# Mutating a minibinder against ribosomal protein uS8

A leucine flanked by two glycines sits in a loop of the target, small ribosomal subunit protein uS8 from Ruegeria pomeroyi. Around it lie charged and aromatic side chains, which a 68-residue minibinder faces with two helices. Every structure here is a computed model, and every gain or loss of binding is a prediction rather than a measurement.

Target: MNDPIGDMLTRIRNAQLRGKSTVSTPGSKLRAWVLDVLADEGYIRGYEKSTDVNGHPTLNIELKYYEGEPVIRELKRVSKPGRRVYMGVKDIPSVRQGLGVSIVSTPKGVMSDANARSNNVGGEVLCTVF

Starting binder: DEDDEEFEEKLEKRAAKLIKEFLKKHPGKDPKRRRRLLKRLKRFLKVQIAKMLRAYRKKKKKKKKKKQ

The predicted pose of the binder on its target:
């Protein structure tokens, strides 16, 4: 089964292992929404929307490093096609005692676990970041 | 290694306590600035934890070598 979010996360991890400043992934609304959370939480510098040579949408992710190390130390896929993970607001886990972030797809949008708690909404736990 | 995980969890719990103390001292008259400072504090603490883990593992290697 295809996993576009898992693919994007794998591309980010691989690019960081090679010390790259940017990495591209196919564009989609869900991918962009996850990247918005990553940028807002300070894990990436941002991203740019573009089009490849065939006219397909592309997201160019600007990776972030601190003292020569990737700012993203850990990036885990949680909910997957074939095994979705949904949690009520009370059950959303804290990542590394609050030092990391859960990215949750909710009826009010894709957001961090902190924002989900503030909005009193649960949802599908897409991934965690540390 | 279970000892490494336990030590890391201790450091993370101490960091979480410092974050709570920061939030109490800075109740947030400017939410944007408070959020930026919080992100910077979290990044600093993650770096300190990584350094302490590295030093802890190095000391464990010396003790193992000494016993052999």
């Amino acid at each position: 089964m295809n996993d576009p979010i898992g693919d994007m996360l794998t591309r980010i991890r691989n690019a960081q292992l090679r010390g790259k400043s940017t990495v591209s992934t196919p564009g989609s609304k869900l991918r962009a929404w996850v990247l918005d959370v990553l940028a807002d939480e300070g894990y990436i510098r941002g991203y740019e929307k573009s089009t490849d040579v065939n006219g397909h949408p592309t997201l160019n992710i600007e990776l972030k490093y601190y003292e020569g190390e990737p700012v993203i130390r850990e990036l885990k896929r949680v909910s997957k096609p074939g095994r979705r993970v949904y949690m009520g607001v009370k059950d959303i886990p804290s990542v590394r005692q609050g030092l990391g972030v859960s990215i949750v797809s909710t009826p009010k949008g894709v957001m961090s676990d902190a924002n989900a708690r503030s909005n009193n909404v649960g949802g599908e736990v897409l991934c965690t970041v540390f | 290694d279970e000892d490494d995980e336990e030590f890391e969890e201790k450091l993370e719990k101490r960091a979480a306590k410092l974050i709570k103390e920061f939030l109490k001292k800075h109740p947030g008259k400017d939410p944007k600035r408070r959020r930026r400072l919080l992100k910077r504090l979290k990044r600093f603490l993650k770096v300190q934890i990584a350094k302490m883990l590295r030093a802890y593992r190095k000391k464990k290697k010396k003790k193992k070598k000494k016993k052999q």

All mutations are in the binder, and each step modifies, and is compared with, the best design so far.

## Step 1: Glu12 to Met, Lys42 to Arg, Arg43 to Lys, Ala50 to Val

Problem: Evaluate the effect of these mutations on predicted affinity.

Solution: Predicted affinity decreases, and the starting design stays. Its Glu12, on the first helix, packs against target Arg96, Gln97 and Leu99 and forms a salt bridge with Arg96. Methionine cannot form that bridge, but with no reliable model of the variant complex, the cause remains open.

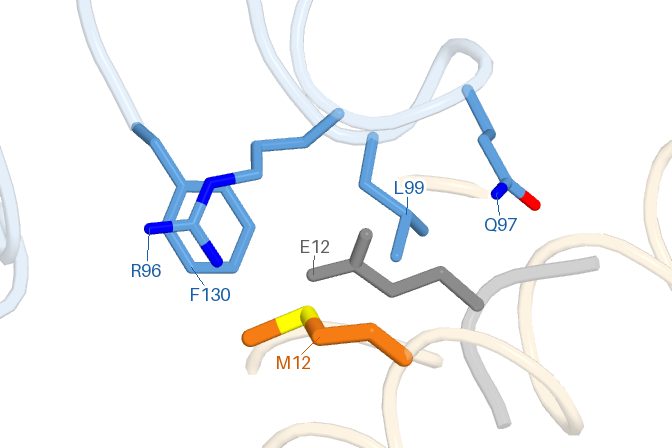
Glu12 to Met near target Arg96 and Leu99, with the old side chain gray, the new one orange and target residues blue. Only one of the repeated predictions is pictured each time, with dashes for its possible hydrogen bonds; the text goes by what most predictions agree on, which may be fewer bonds.

## Step 2: Glu9 to Gln, Glu12 to Leu, Lys46 to Trp, Ile49 to Leu

Problem: Does this variant lose affinity?

Solution: Yes, a loss is predicted. Lys46, on the second helix, lies against target Leu99 and Phe130. Tryptophan might be too bulky there, though the variant's placement is uncertain and any of the mutations could contribute.

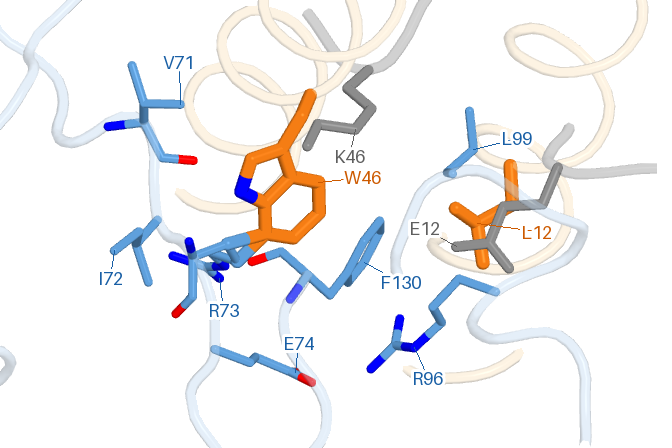
Lys46 to Trp and Glu12 to Leu near target Arg96, Leu99 and Phe130.

## Step 3: Glu12 to Asn, Lys13 to Gln, Arg43 to Ile, Val47 to Tyr

Problem: Could these mutations cost the binder some grip?

Solution: Yes, the modelled grip loosens. Originally, Lys13 rests on target Gln97 and Val47 on target Tyr66. Removing Arg43's charge from beside target Lys64 should ease repulsion, yet the combination yields no dependable binding arrangement.

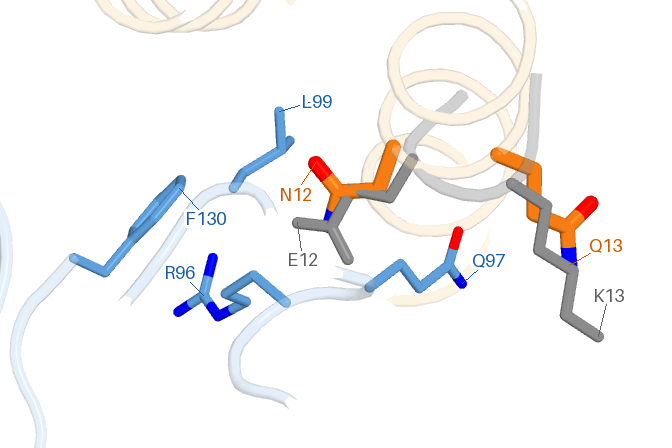
Glu12 to Asn and Lys13 to Gln near target Arg96 and Gln97.

## Step 4: Glu12 to Arg, Arg35 to Asn, Lys46 to Leu, Val47 to Ile

Problem: Assess whether this variant is likely to gain or lose affinity.

Solution: It is predicted to lose affinity. Arg12 would bring a positive charge toward target Arg96, while Asn35 cannot keep Arg35's salt bridges to target Asp40 and Glu41. Both explanations are tentative, since the complex is poorly defined.

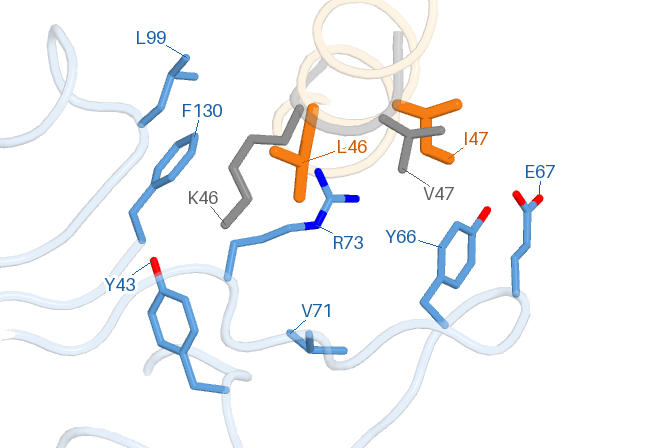
Lys46 to Leu and Val47 to Ile, overlaid on the earlier pose, near target Tyr66 and Phe130.

## Step 5: Glu8 to Asp, Glu9 to Gln, Lys13 to Tyr, Arg43 to Asp

Problem: Is complex formation favoured or disfavoured by these mutations?

Solution: It is strongly disfavoured in the prediction. Glu8 pairs with target Arg96, and aspartate retains the necessary charge. Tyrosine may fit poorly beside target Gln97, but no trustworthy pose emerges to test that idea.

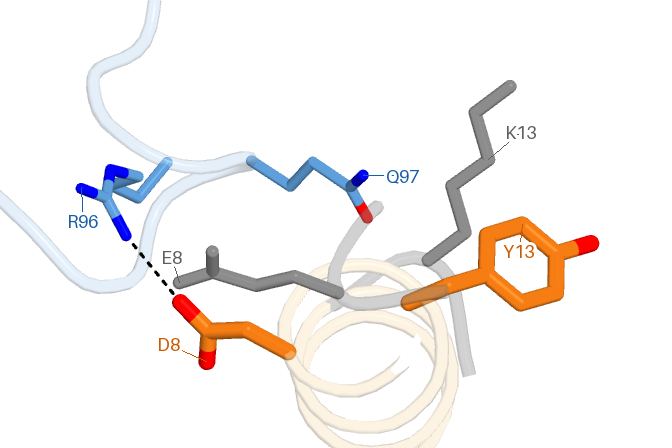
Glu8 to Asp and Lys13 to Tyr near target Arg96 and Gln97.

## Step 6: Glu8 to Gln, Glu12 to Arg, Arg35 to Leu, Arg43 to Gln

Problem: Would these mutations strengthen the binder's grip?

Solution: No, the predicted grip is far weaker. Both acidic partners of target Arg96 disappear, as does the arginine pairing with target Asp40 and Glu41. Poorer charge matching is plausible, although the variant cannot be placed reliably.

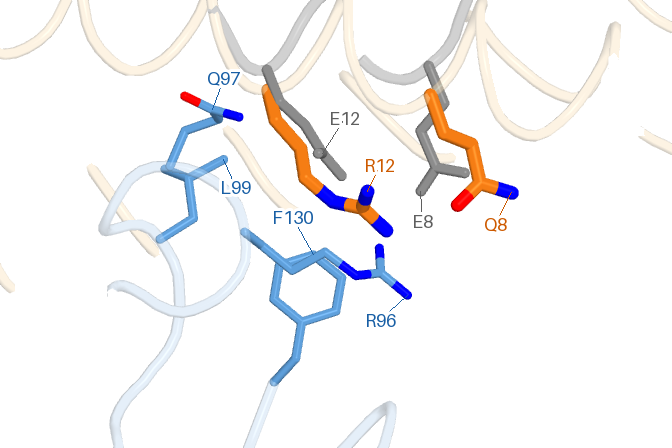
Glu12 to Arg and Glu8 to Gln, overlaid on the earlier pose, near target Arg96.

## Step 7: Lys46 to Asp

Problem: Evaluate the effect of this single mutation on affinity.

Solution: Computed affinity decreases. Lysine's long hydrocarbon stem lies against target Leu99 and Phe130. The new pose is uncertain, but short, negatively charged aspartate probably suits that nonpolar surface poorly.

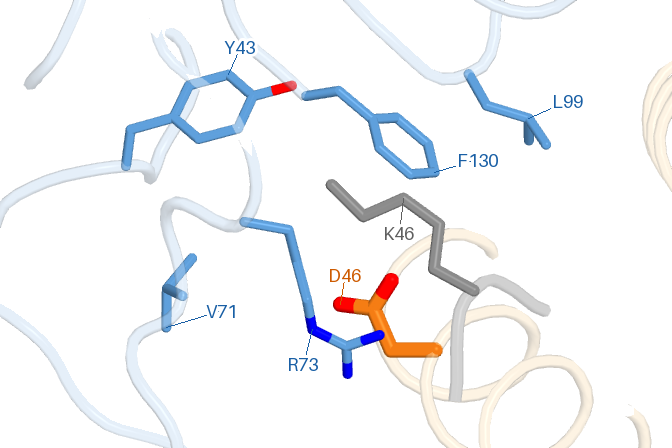
Lys46 to Asp, overlaid on the earlier pose, near target Leu99 and Phe130.

## Step 8: Glu12 to Ser

Problem: Does the Ser12 variant lose affinity?

Solution: Yes, affinity is predicted to fall, and no convincing complex emerges. Serine cannot form the salt bridge to target Arg96, and it probably offers too little nonpolar surface against target Gln97 and Leu99 to compensate.

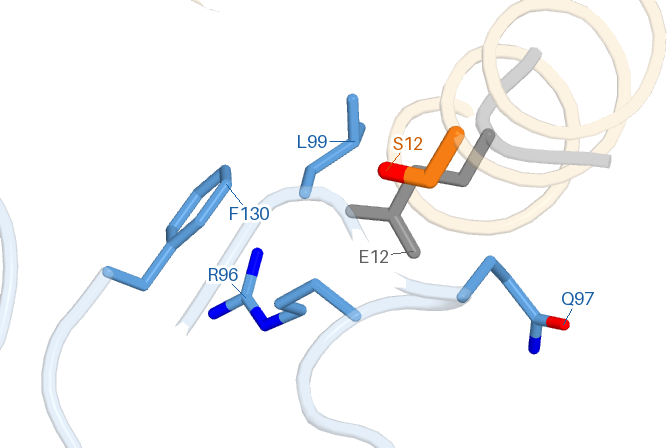
Glu12 to Ser near target Arg96, Gln97 and Leu99.

## Step 9: Glu8 to Asp, Glu12 to Val, Lys13 to Ser, Lys46 to Arg

Problem: Could these mutations cost the binder some grip?

Solution: No, the predicted grip tightens greatly, and this becomes the best design so far. Asp8 forms salt bridges with target Arg73 as well as Arg96. Val12 keeps glutamate's packing without its charge, and Ser13 hydrogen-bonds to target Gln97.

Arg46 still lies on target Leu99 and Phe130, and now also packs against target Tyr43 and hydrogen-bonds to it and to the Leu99 backbone. Arginine's long stem and polar tip seem suited to this mixed surface. Binder Ala16 and Ile19 also settle against target Gln97 and Leu99, respectively. No single mutation can take the credit.

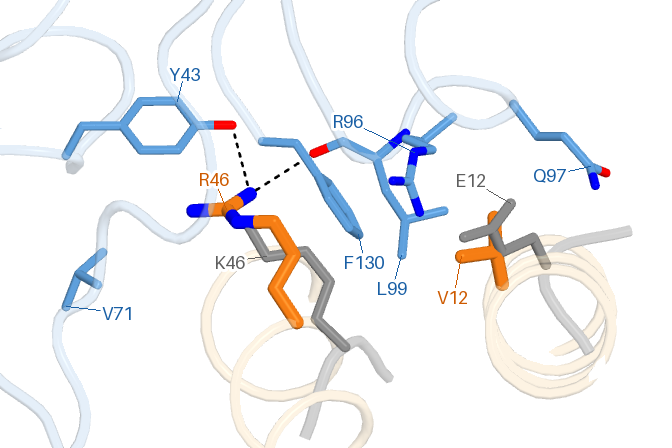
Lys46 to Arg and Glu12 to Val near target Tyr43, Arg96, Leu99 and Phe130.

## Step 10: Ser13 to Lys, Phe44 to Tyr, Lys51 to Arg, Arg54 to Tyr

Problem: Assess whether this variant is likely to gain or lose affinity.

Solution: A large loss is predicted. Lys13 gives up the hydrogen bond to target Gln97, and Tyr54 the salt bridge to target Glu69. Arg51 still pairs with target Glu67 and adds a hydrogen bond to Tyr66, apparently not enough to compensate. Position 44 makes no lasting contact either way.

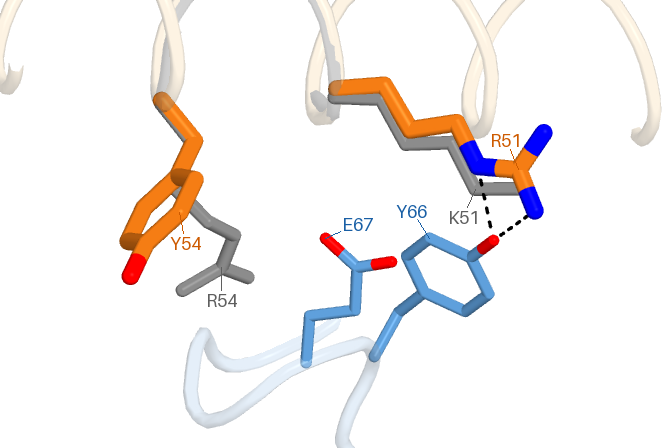
Lys51 to Arg and Arg54 to Tyr near target Tyr66 and Glu67, with the old binder overlaid on the new pose.

## Step 11: Glu9 to Leu, Val12 to His, Ser13 to Ala, Ile49 to Thr

Problem: Is complex formation favoured or disfavoured here?

Solution: It is predicted to be heavily disfavoured. Alanine lacks the hydroxyl that bonds to target Gln97, and histidine may crowd valine's place by target Arg96 and Leu99. Without a secure pose, both are inferences.

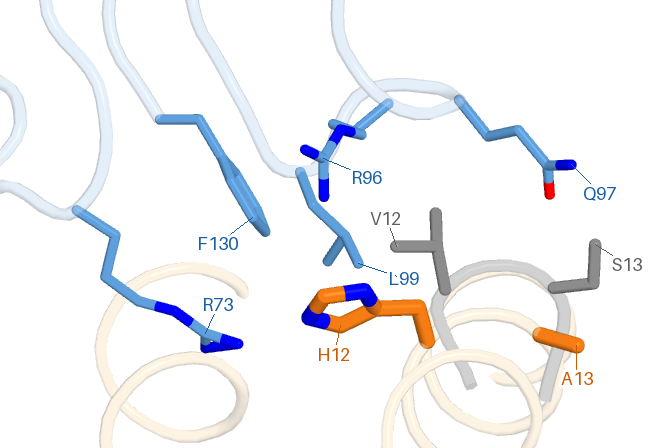
Val12 to His and Ser13 to Ala near target Arg96, Gln97 and Leu99.

## Step 12: Arg14 to Glu

Problem: Would this charge reversal strengthen the grip?

Solution: No, predicted binding stays roughly where it was, and Arg14 is kept. Neither side chain touches the target consistently, which probably explains the tolerance. Binder Lys51 gains a hydrogen bond to target Tyr66 without evident benefit.

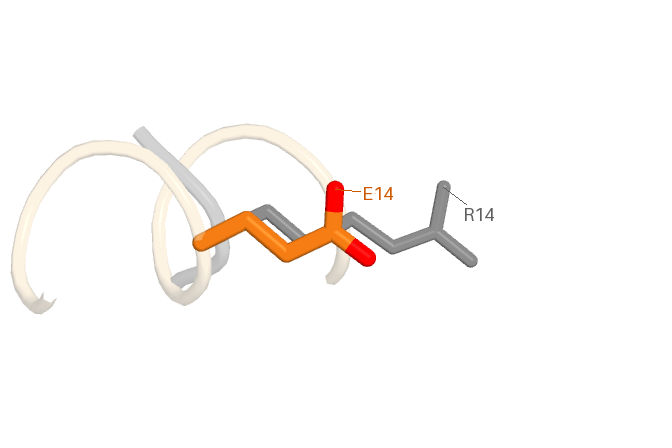
Arg14 to Glu, with no target residue close enough to draw.

## Step 13: Glu9 to Ile, Arg43 to Pro, Leu45 to Glu, Val47 to Leu

Problem: Evaluate the effect of these mutations on affinity.

Solution: Predicted affinity decreases sharply. Arg43, Leu45 and Val47 pack on target Val71, Leu99 and Tyr66, respectively. Proline may distort the second helix, and glutamate puts charge where a nonpolar contact was. The resulting complex is too uncertain to separate these effects.

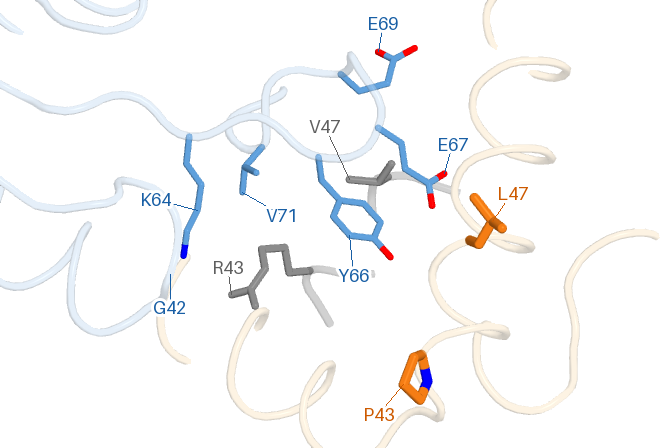
Arg43 to Pro and Val47 to Leu, overlaid on the earlier pose, near target Tyr66 and Val71.

## Step 14: Lys42 to Met

Problem: Does the Met42 variant lose affinity?

Solution: Yes, the model indicates a loss. Lysine hydrogen-bonds to the backbone of target Gly98. Methionine cannot donate that bond and rests on target Leu99 instead, suggesting that the polar link is worth more than the added packing.

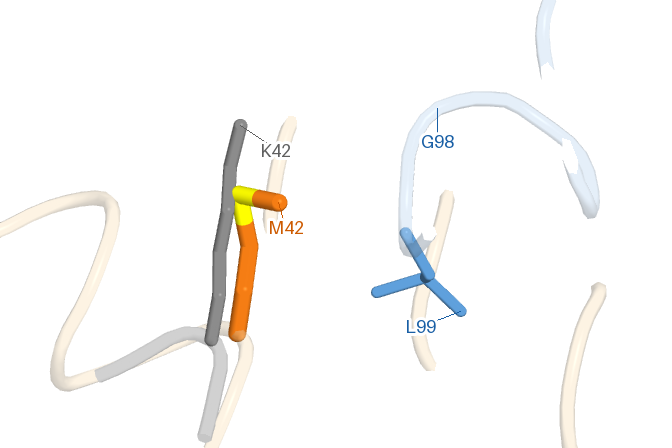
Lys42 to Met near target Gly98 and Leu99.

## Step 15: Glu9 to Gln, Ser13 to Ala, Ala16 to Arg, Arg43 to Val

Problem: Could these mutations cost the binder some grip?

Solution: Yes, the computed grip loosens greatly. Arg16 and Val43 maintain packing on target Gln97 and Val71, while position 9 loses only a marginal contact. The clearest loss is Ser13's hydrogen bond to Gln97, though its effect is not isolated.

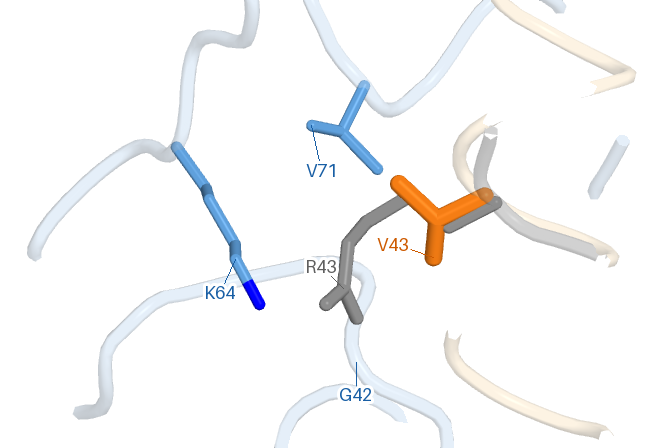
Arg43 to Val near target Gly42, Lys64 and Val71.

## Step 16: Lys39 to Arg, Arg46 to Glu, Val47 to Ile, Ile49 to Val

Problem: Assess whether this variant is likely to gain or lose affinity.

Solution: It is expected to lose much of its affinity, and its placement is unresolved. Three mutations are conservative, including that of Lys39, which pairs with target Asp40. Suspicion falls on Glu46, which cannot donate arginine's hydrogen bonds to target Tyr43 and the Leu99 backbone.

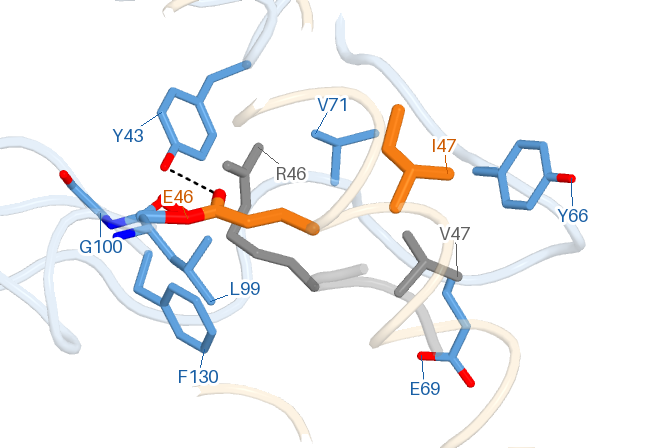
Arg46 to Glu and Val47 to Ile near target Tyr43, Tyr66 and Leu99.

## Step 17: Ala15 to Gly

Problem: Is complex formation favoured or disfavoured by this mutation?

Solution: It is favoured in the prediction, and Gly15 is carried forward. Alanine packs on target Leu99, whereas glycine only grazes it. Less packing does not explain a gain, although removing the methyl group might let the helix sit differently.

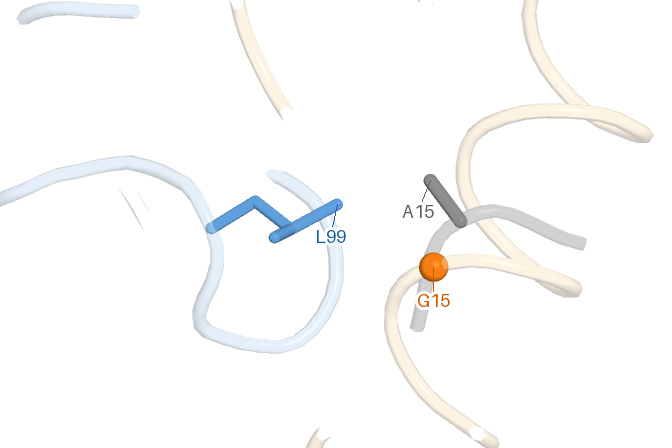
Ala15 to Gly near target Leu99.

## Step 18: Leu38 to Val, Arg43 to Lys, Arg57 to Glu, Lys59 to Ala

Problem: Would these mutations strengthen the grip?

Solution: Yes, predicted binding strengthens, and all four are kept. Only position 43 steadily touches the target. In the Gly15 design, Arg43 hydrogen-bonds to the target's Asp40 backbone and packs on Gly42; lysine does both and also packs on Glu41. Binder Arg46 gains a salt bridge to target Glu41, and Arg35 now rests on target Ser118, while Leu45 leaves target Leu99. Closer engagement of Glu41 may explain the gain.

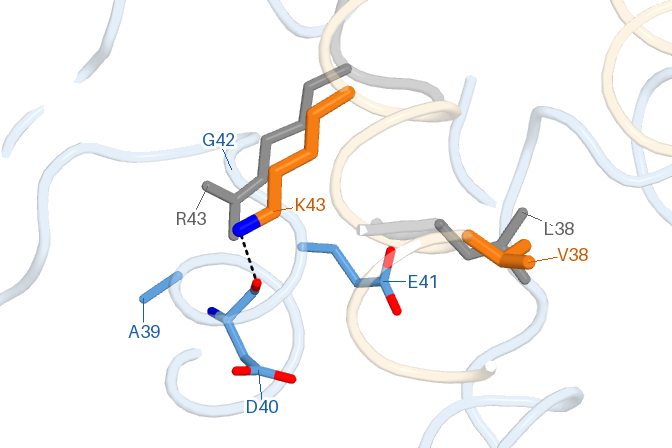
Arg43 to Lys and Leu38 to Val near target Asp40, Glu41 and Gly42.

## Step 19: Arg35 to Glu

Problem: Evaluate the effect of this charge reversal on affinity.

Solution: There is no discernible effect on predicted affinity, so Arg35 stays. Packing on target Ser118 gives way to a hydrogen bond with it, apparently an even trade.

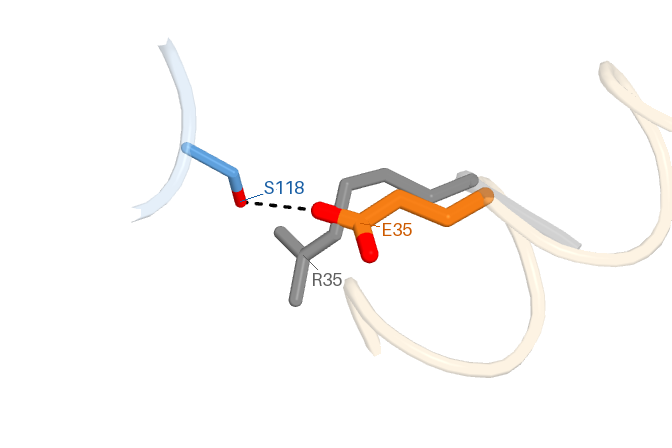
Arg35 to Glu near target Ser118.

## What this target wants from a binder

The best design overall comes from step 18 and combines the mutations of steps 9, 17 and 18. Its interface is modelled with confidence, and it is predicted to bind far better than the starting design.

Final binder: DEDDEEFDEKLVSRGAKLIKEFLKKHPGKDPKRRRRLVKRLKKFLRVQIAKMLRAYEKAKKKKKKKKQ

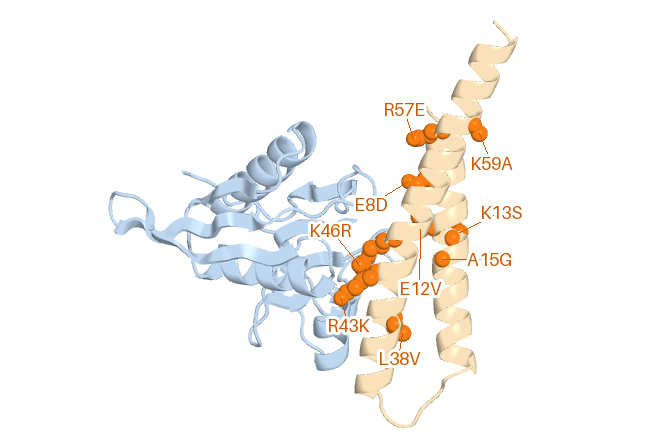
The final complex, with the target pale blue, the binder pale orange and side chains that differ from the start as orange spheres.

On the first helix, the predictions favour an acid at position 8 for target Arg73 and Arg96, compact nonpolar valine at 12, and a small hydrogen-bonding residue at 13 for target Gln97. These preferences emerge together rather than singly. Glycine is preferred to alanine at 15, with binder Ile19 covering target Leu99.

On the second helix, they favour arginine at 46, reaching target Glu41, Tyr43, Phe130 and the Leu99 backbone. Lysines at 39, 42 and 43 engage target Asp40, Glu41 and the Gly98 backbone. Binder Val47 and Lys51 pack on target Tyr66, and Arg54 pairs with target Glu67 and Glu69.

The predictions argue against an acid at 46, methionine at 42, serine at 12 and, less directly, replacing Ser13 or placing proline in the second helix. Positions 14 and 35 tolerate charge reversal in the designs where it is tried alone.